# Nanobody substitutions against a Gordonia DUF222 domain-containing protein

The nanobody covers a largely helical patch of a DUF222 domain-containing protein from Gordonia, together with the loops on either side. Hydrophobic side chains lie in the middle of this surface, with polar and charged residues around them. Every structure and binding outcome described here is computed rather than measured.

Target sequence: MTPAELLAYAQQLLRGLGDTTSGNASRLAAVVARQALEACVDERCAAVDAQCDGATMRSRLAILKSLDDRDSADRLASLWNQLSASCHQHAYELSPTVGEVRALCEGVAVALEKCPSG

Starting nanobody: DVQLVESGGGLVQAGGSLRLSCAASGFTVSDANMYWGRQAPGKGREWVSGIFAPYGATAYASSVKGRFTISRDNAKNTLYLQMNNLKPEDTALYYCAKPKSEDASIRESDDPLYWGQGTQVTVSS

Predicted starting complex, target first:
Amino acid sequence: MTPAELLAYAQQLLRGLGDTTSGNASRLAAVVARQALEACVDERCAAVDAQCDGATMRSRLAILKSLDDRDSADRLASLWNQLSASCHQHAYELSPTVGEVRALCEGVAVALEKCPSG
Amino acid sequence: DVQLVESGGGLVQAGGSLRLSCAASGFTVSDANMYWGRQAPGKGREWVSGIFAPYGATAYASSVKGRFTISRDNAKNTLYLQMNNLKPEDTALYYCAKPKSEDASIRESDDPLYWGQGTQVTVSS
Repeated sequence: MTPAELLAYAQQLLRGLGDTTSGNASRLAAVVARQALEACVDERCAAVDAQCDGATMRSRLAILKSLDDRDSADRLASLWNQLSASCHQHAYELSPTVGEVRALCEGVAVALEKCPSG
Repeated sequence: DVQLVESGGGLVQAGGSLRLSCAASGFTVSDANMYWGRQAPGKGREWVSGIFAPYGATAYASSVKGRFTISRDNAKNTLYLQMNNLKPEDTALYYCAKPKSEDASIRESDDPLYWGQGTQVTVSS
């Protein structure tokens, strides 16, 4: 699936839910949105001719920061970190709210404008 | 002062190997993004490989992936490029480079980089 298709699926998971709602749908949407962002990072690496097989996502983001537009790479890194926090469960059993994940999806949509396949 | 001195180039037959060295002074190699570039006669500069702070992750141009390996020796403050299965199209002046700022983008601008004079690699067919 393209980054744009993954993001559309993440947004569909949130459709019709109130912003203060939290639960499995918002957590799953965060996972799918993070997958969309990760696919974009890989396309950006290919666009700058950087073959970094085996590298972690943190390492790939650092490589983009050095080889691509720094502000774009910093935006991707910030979104990836926020989505990673939203995907994990912690002591209070708090899933992210739908409003929080919807805002992150909007940020991902902006970031995908620089992705070659969208 | 930052200085980069490349060595290890030479004439080699196709299919052969060379190891290039880049002796660095004025900074610690493991703290910096470091990379190799090359320039063939009559062509523009081409990025080859990089090793990136803080994680030491490596990346390669598609033309060399699987044949070249970047590494560093922190005790010797030296960057290496192991080049295997060399091809005539690998013939070029090879140089190592360091961004002038740890946060600088290195998108093909000469002005933001420190770089050496290079070492010639010639691959005969």

In the starting model, binder CDR2 rests on the target helix: F52 lies against target I63, S66 and L67, A59 against I63, and Y55 against R58 and S59. Binder framework residues W47, Y60, S62 and K65 meet the target loop from D49 to D53. CDR3 follows target S66 to R70, and N33 in CDR1 hydrogen-bonds to target S66.

Each mutant is built on, and compared with, the best design so far, called the reference.

## Y55E and R107K

With Y55E and R107K, the predicted affinity for the target rises. In CDR2, Y55 lies against target R58 and S59, whereas the glutamate hydrogen-bonds to T56 and S59. In CDR3, position 107 trades contact with target L67 for a salt bridge to D68, and binder E108 now reaches target D69.

Both new side chains find suitable polar partners, so neither can take the credit alone. The pair is carried forward.

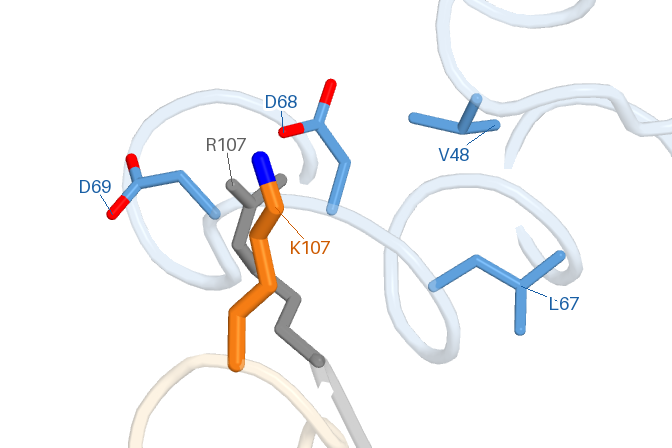
R107K beside target V48, L67, D68 and D69, with the old side chain in gray, the new one in orange and target residues in blue. Here and below, any dashes link polar atoms that lie close in one sampled model; a bond that most other predictions lack is treated as absent in the text.

## A104L

The model output for A104L is severely impaired binding. This CDR3 alanine only grazes target S66, and the leucine mutant cannot be placed reliably on the target. There may be no room for a larger side chain, though no contacts are available to confirm this. A104 stays.

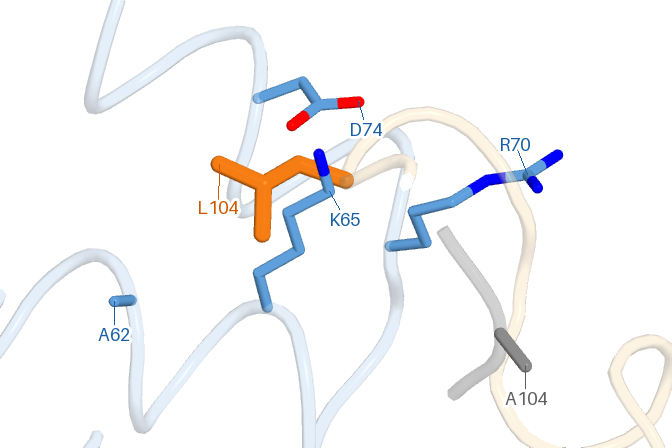
A104L laid onto the reference pose, near target A62, K65, R70 and D74.

## D103S and S105K

The predicted effect of D103S with S105K is neutral for binding. In CDR3, D103 forms a salt bridge with target K65 and a backbone hydrogen bond to R70, while serine merely brushes R70. K105 keeps the hydrogen bond to the target D68 backbone and adds contact with D68 and D69.

Binder K107 leaves target D68 for the backbone of V48, and binder I106 loses target L67. Gains and losses plausibly cancel, and neither substitution is kept.

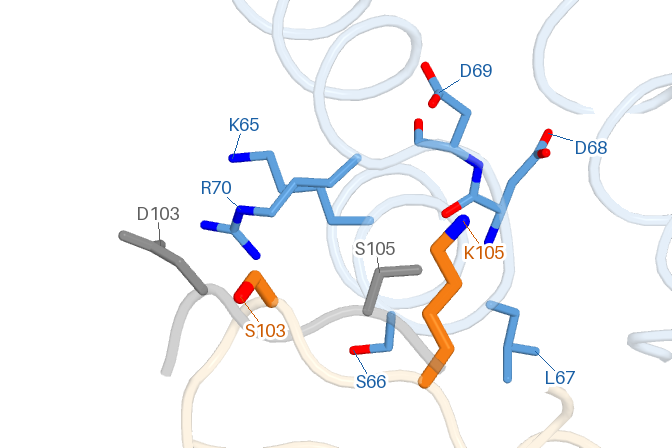
D103S and S105K alongside target K65, S66, L67, D68, D69 and R70.

## A59S

Modeling suggests that A59S greatly loosens binding relative to the reference. The CDR2 alanine sets its methyl group against target I63, and with serine no dependable complex emerges. A likely reason is the cost of burying a hydroxyl against a hydrophobic side chain. The reference is unchanged.

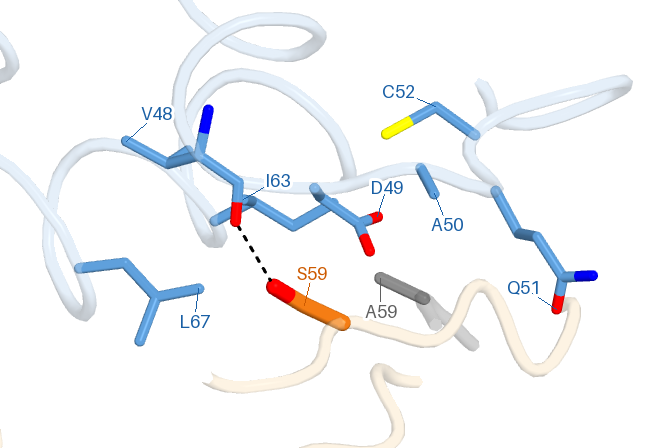
A59S among target V48, D49, A50, Q51, C52, I63 and L67.

## A59P

With A59P, the computed affinity falls. Proline keeps the contact with target I63 and adds A50 and C52, while binder F52 reaches target A62. Elsewhere, binder N33 loses its hydrogen bond to target S66, K107 its salt bridge to D68, and E108 its contact with D69.

The nonpolar ring seems better tolerated than a hydroxyl, but its bulk or rigidity may unsettle the rest of the interface. Alanine is retained.

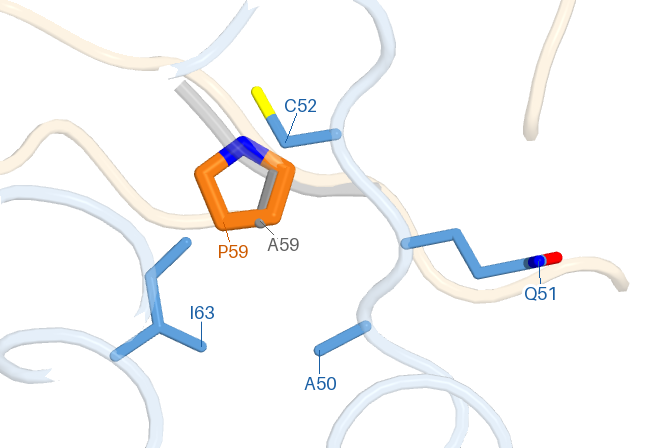
A59P with target A50, Q51, C52 and I63.

## F52W

For F52W, the model indicates improved binding. In the reference, this CDR2 phenylalanine touches target I63 and S66. Tryptophan spreads across A62, I63, S66 and L67 and hydrogen-bonds to S66. Its larger ring and NH donor probably suit a helix face that mixes hydrophobic groups with a serine.

Binder A59 also gains target C52, and K107 shifts toward target V48 and L67. Hydrogen bonds from binder N33 to target S66 and from S105 to the D68 backbone disappear. This mutant becomes the reference.

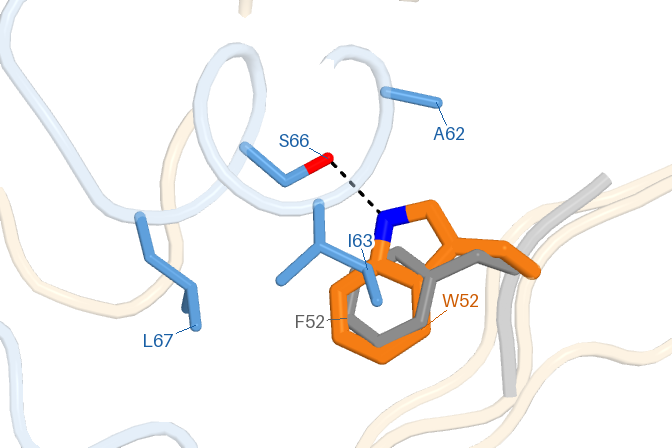
F52W against target A62, I63, S66 and L67.

## W52F and D103M

W52F with D103M is predicted to be unfavorable for binding. Phenylalanine touches target S59, A62 and I63 but gives up S66 and L67. In CDR3, methionine replaces salt bridges to target K65 and R70 with packing against L61, A62 and K65 and a backbone hydrogen bond to K65.

The whole binder shifts. Its E102 pairs with target R58, while Y35 leaves target S66 and W47 loses its bond to the D49 backbone. Undoing F52W probably contributes, but the methionine's share is unclear. Both substitutions are dropped.

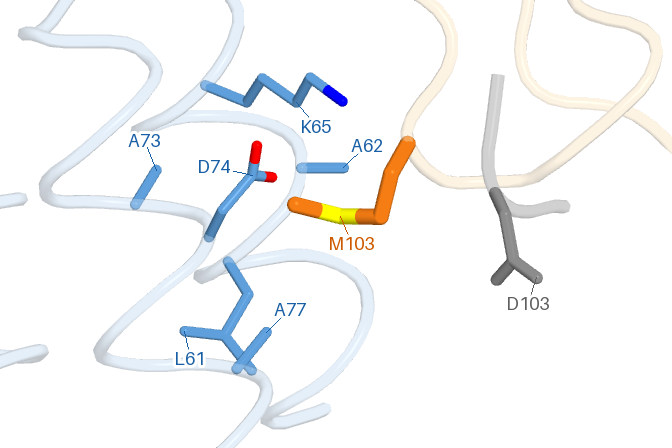
D103M near target L61, A62, K65, A73, D74 and A77, with the reference binder laid onto the new pose.

## T58S

The modeled complex suggests that T58S does not change binding. This CDR2 threonine only skims target Q51, C52 and I63, and serine still skims Q51 and C52, so the methyl group appears to matter little. Binder E55 loses its hydrogen bond to target S59, and D103 its salt bridge to target K65, without evident cost. The reference keeps T58.

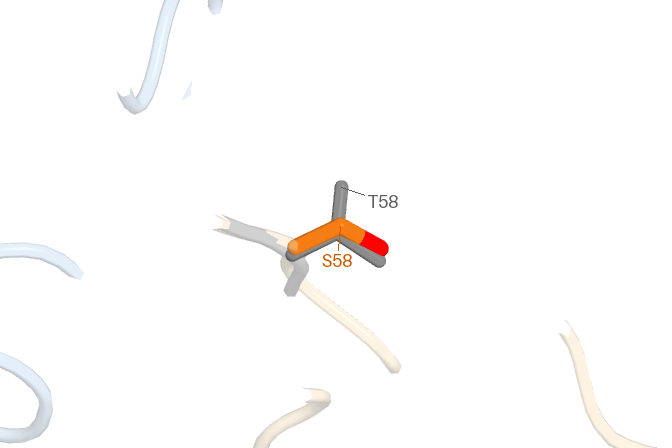
T58S, with no target residue close enough to be drawn.

## Y35D and S105G

With Y35D and S105G, the expected affinity falls sharply. In the reference, Y35 in CDR1 presses against target S66 and hydrogen-bonds to it, while S105 in CDR3 bonds to the S66 backbone. The mutant yields no trustworthy pose.

Aspartate replaces an aromatic ring with a short charged group, and glycine may make CDR3 more flexible. Either could weaken the hold on S66, and neither is adopted.

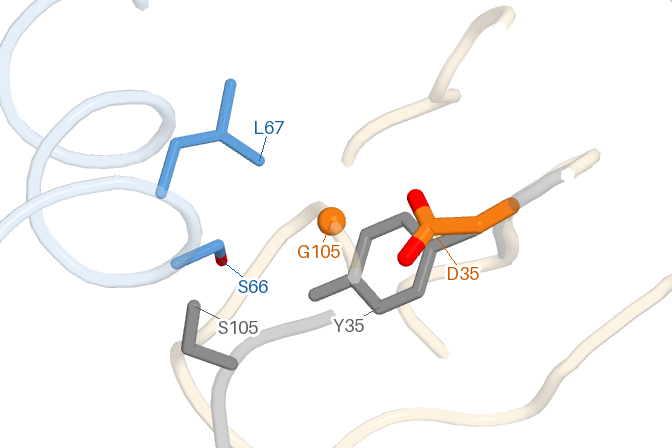
Y35D and S105G laid onto the reference pose, beside target S66 and L67.

## K107F

The model output for K107F is impaired binding. Both side chains touch target L67 from CDR3, but only lysine hydrogen-bonds to the backbone of target V48. The position seems to benefit from a flexible chain with a polar tip, which an aromatic ring cannot supply. K107 remains.

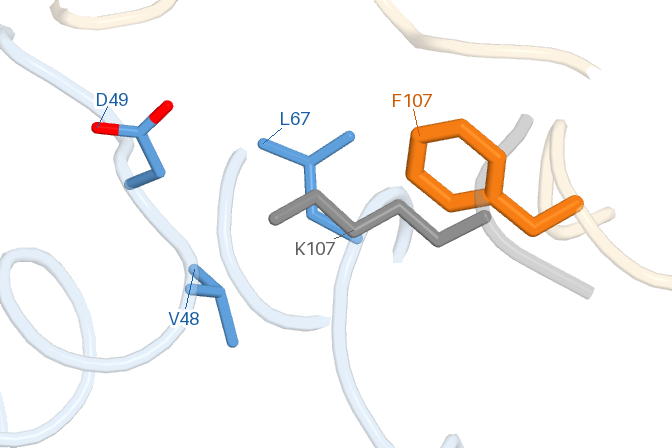
K107F near target V48, D49 and L67.

## W52F and S105P

The computed effect of W52F with S105P is strongly unfavorable for binding. Position 52 retreats to target I63 and S66 and loses its hydrogen bond. Proline at 105 forfeits the bond to the target S66 backbone and finds no lasting contact. Binder A59 also loses target C52, and K107 its bond to V48.

The drop exceeds the earlier gain from F52W alone, which suggests that proline adds a cost, perhaps by constraining CDR3. The reference stands.

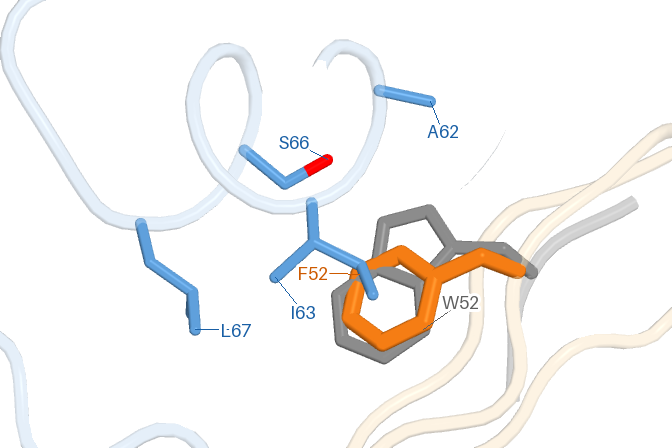
W52F against target A62, I63, S66 and L67.

## I106V

The modeled complex suggests that I106V loosens binding. In the reference, this CDR3 isoleucine sits lightly against target S66 and L67. Valine makes a backbone-to-backbone hydrogen bond with S66, yet binder W47 and K107 lose their bonds to the backbones of target D49 and V48, and binder K65 loses its salt bridge to target D53.

The shorter side chain may alter how the binder seats, since the local contacts alone do not explain the result. I106 is kept.

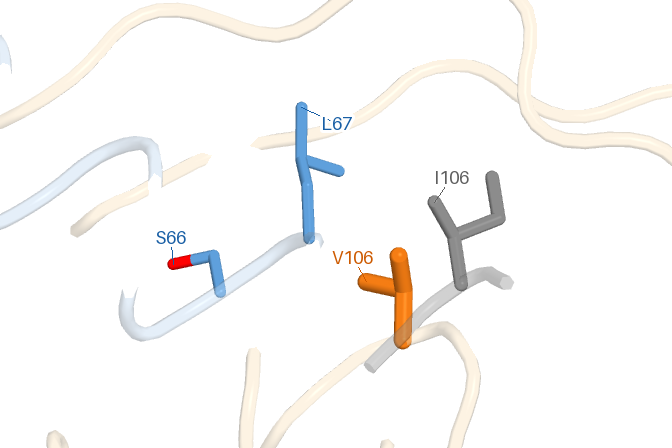
I106V beside target S66 and L67.

## N33D

With N33D, the predicted affinity falls. The CDR1 asparagine has only marginal contact with target S66 in this reference, and aspartate has no stable target partner. Binder A59 also slips away from target C52. These small changes explain little, though an unpaired charge near the interface may be costly. The substitution is set aside.

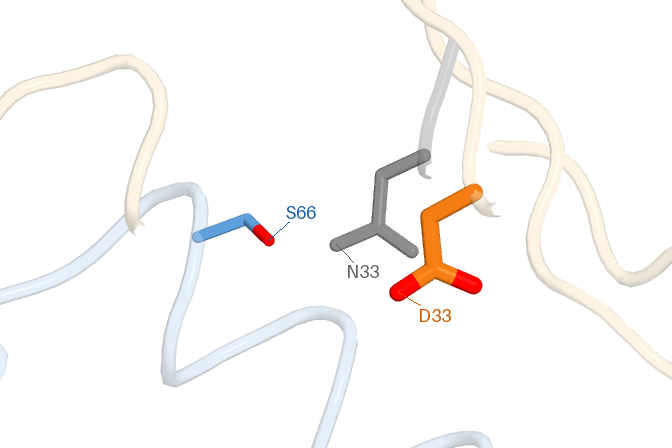
N33D near target S66.

## T58Y

For T58Y, the model reports impaired binding. Where threonine makes only glancing contacts, tyrosine lies against target Q51 and forms a backbone-to-backbone hydrogen bond with it. However, binder Y35 loses its packing against target S66, A59 its contact with I63, and W47 its bond to the D49 backbone.

Since serine is tolerated here, the likely problem is bulk at the edge disturbing more central contacts. T58 stays.

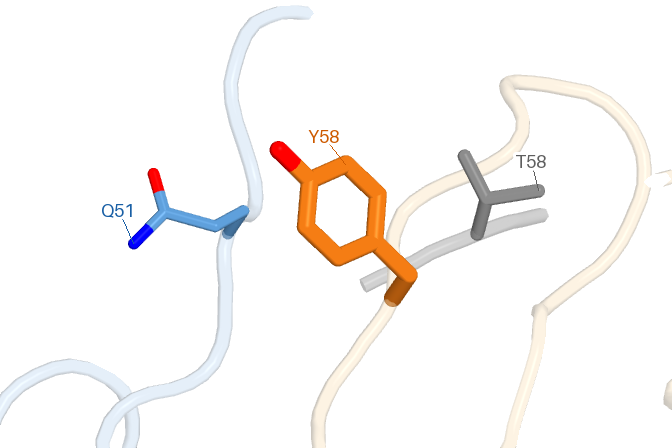
T58Y next to target Q51.

## P54I

P54I is predicted to be favorable for binding. The CDR2 proline has no persistent contact with the target, whereas isoleucine rests against target R58, plausibly along the aliphatic part of the arginine. Neighboring binder E55 also settles against target T56, perhaps helped by a freer backbone. I54 joins the reference.

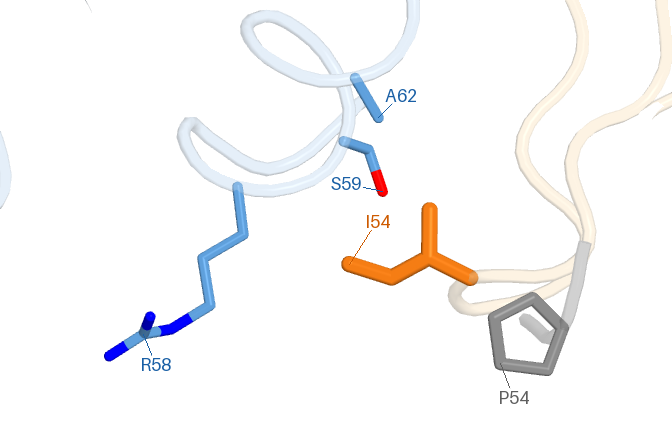
P54I with target R58, S59 and A62.

## I54G

Modeling suggests that I54G loosens binding relative to the reference. Glycine loses the contact with target R58, while binder E55 and A59 no longer lie against target T56 and C52. New contacts from binder W52 to target L67 and from D103 to R70 do not compensate.

This suggests that isoleucine helps through its side chain, beyond simply replacing proline. I54 is retained.

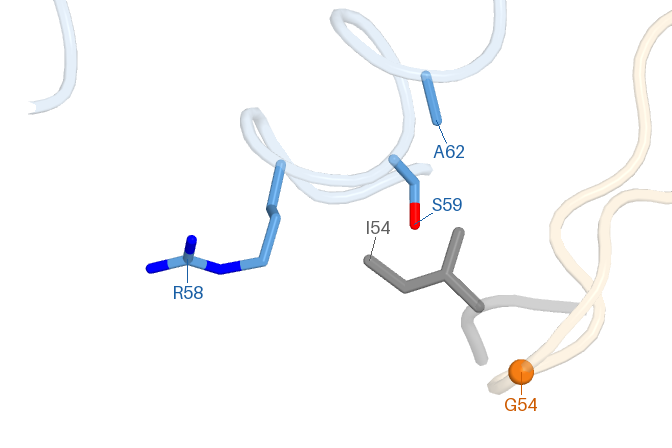
I54G with target R58, S59 and A62.

## The resulting design and what the target wants

The best design overall is the P54I mutant, which carries F52W, P54I, Y55E and R107K. It is predicted to bind far better than the starting nanobody, and its interface is modeled with confidence.

Final nanobody: DVQLVESGGGLVQAGGSLRLSCAASGFTVSDANMYWGRQAPGKGREWVSGIWAIEGATAYASSVKGRFTISRDNAKNTLYLQMNNLKPEDTALYYCAKPKSEDASIKESDDPLYWGQGTQVTVSS

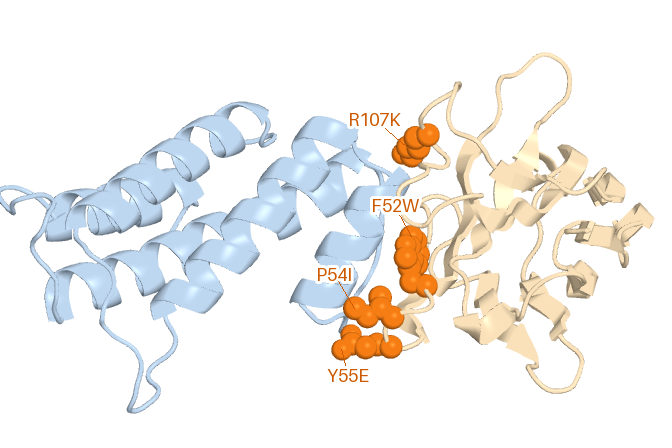
The whole final complex, with the target in pale blue, the binder in pale orange and the side chains that differ from the start as orange spheres.

The predictions favor a binder centered on target I63, S66 and L67. Binder position 52 does best with tryptophan, which both covers the helix and hydrogen-bonds to it. Binder Y35, S105 and the I106 backbone add hydrogen bonds around target S66, while a small, nonpolar A59 fits against target C52 and I63. Framework W47, Y60 and S62 hold target D49 to Q51, although no mutant tests them.

Toward the edges, the models favor a hydrophobic side chain at binder 54 against target R58, and lysine over phenylalanine at 107. Binder E55 offers hydrogen bonds to target T56 and S59, though its benefit is seen only together with R107K. Binder D103 and D111 pair with target K65 and R70, but D103 appears replaceable, at least by serine alongside S105K.

The predictions argue against serine or proline at binder 59, bulky residues at 58 or 104, shorter side chains at 54 or 106, and aspartate at 33. They also disfavor combined substitutions that strip away the hydrogen bonds around target S66.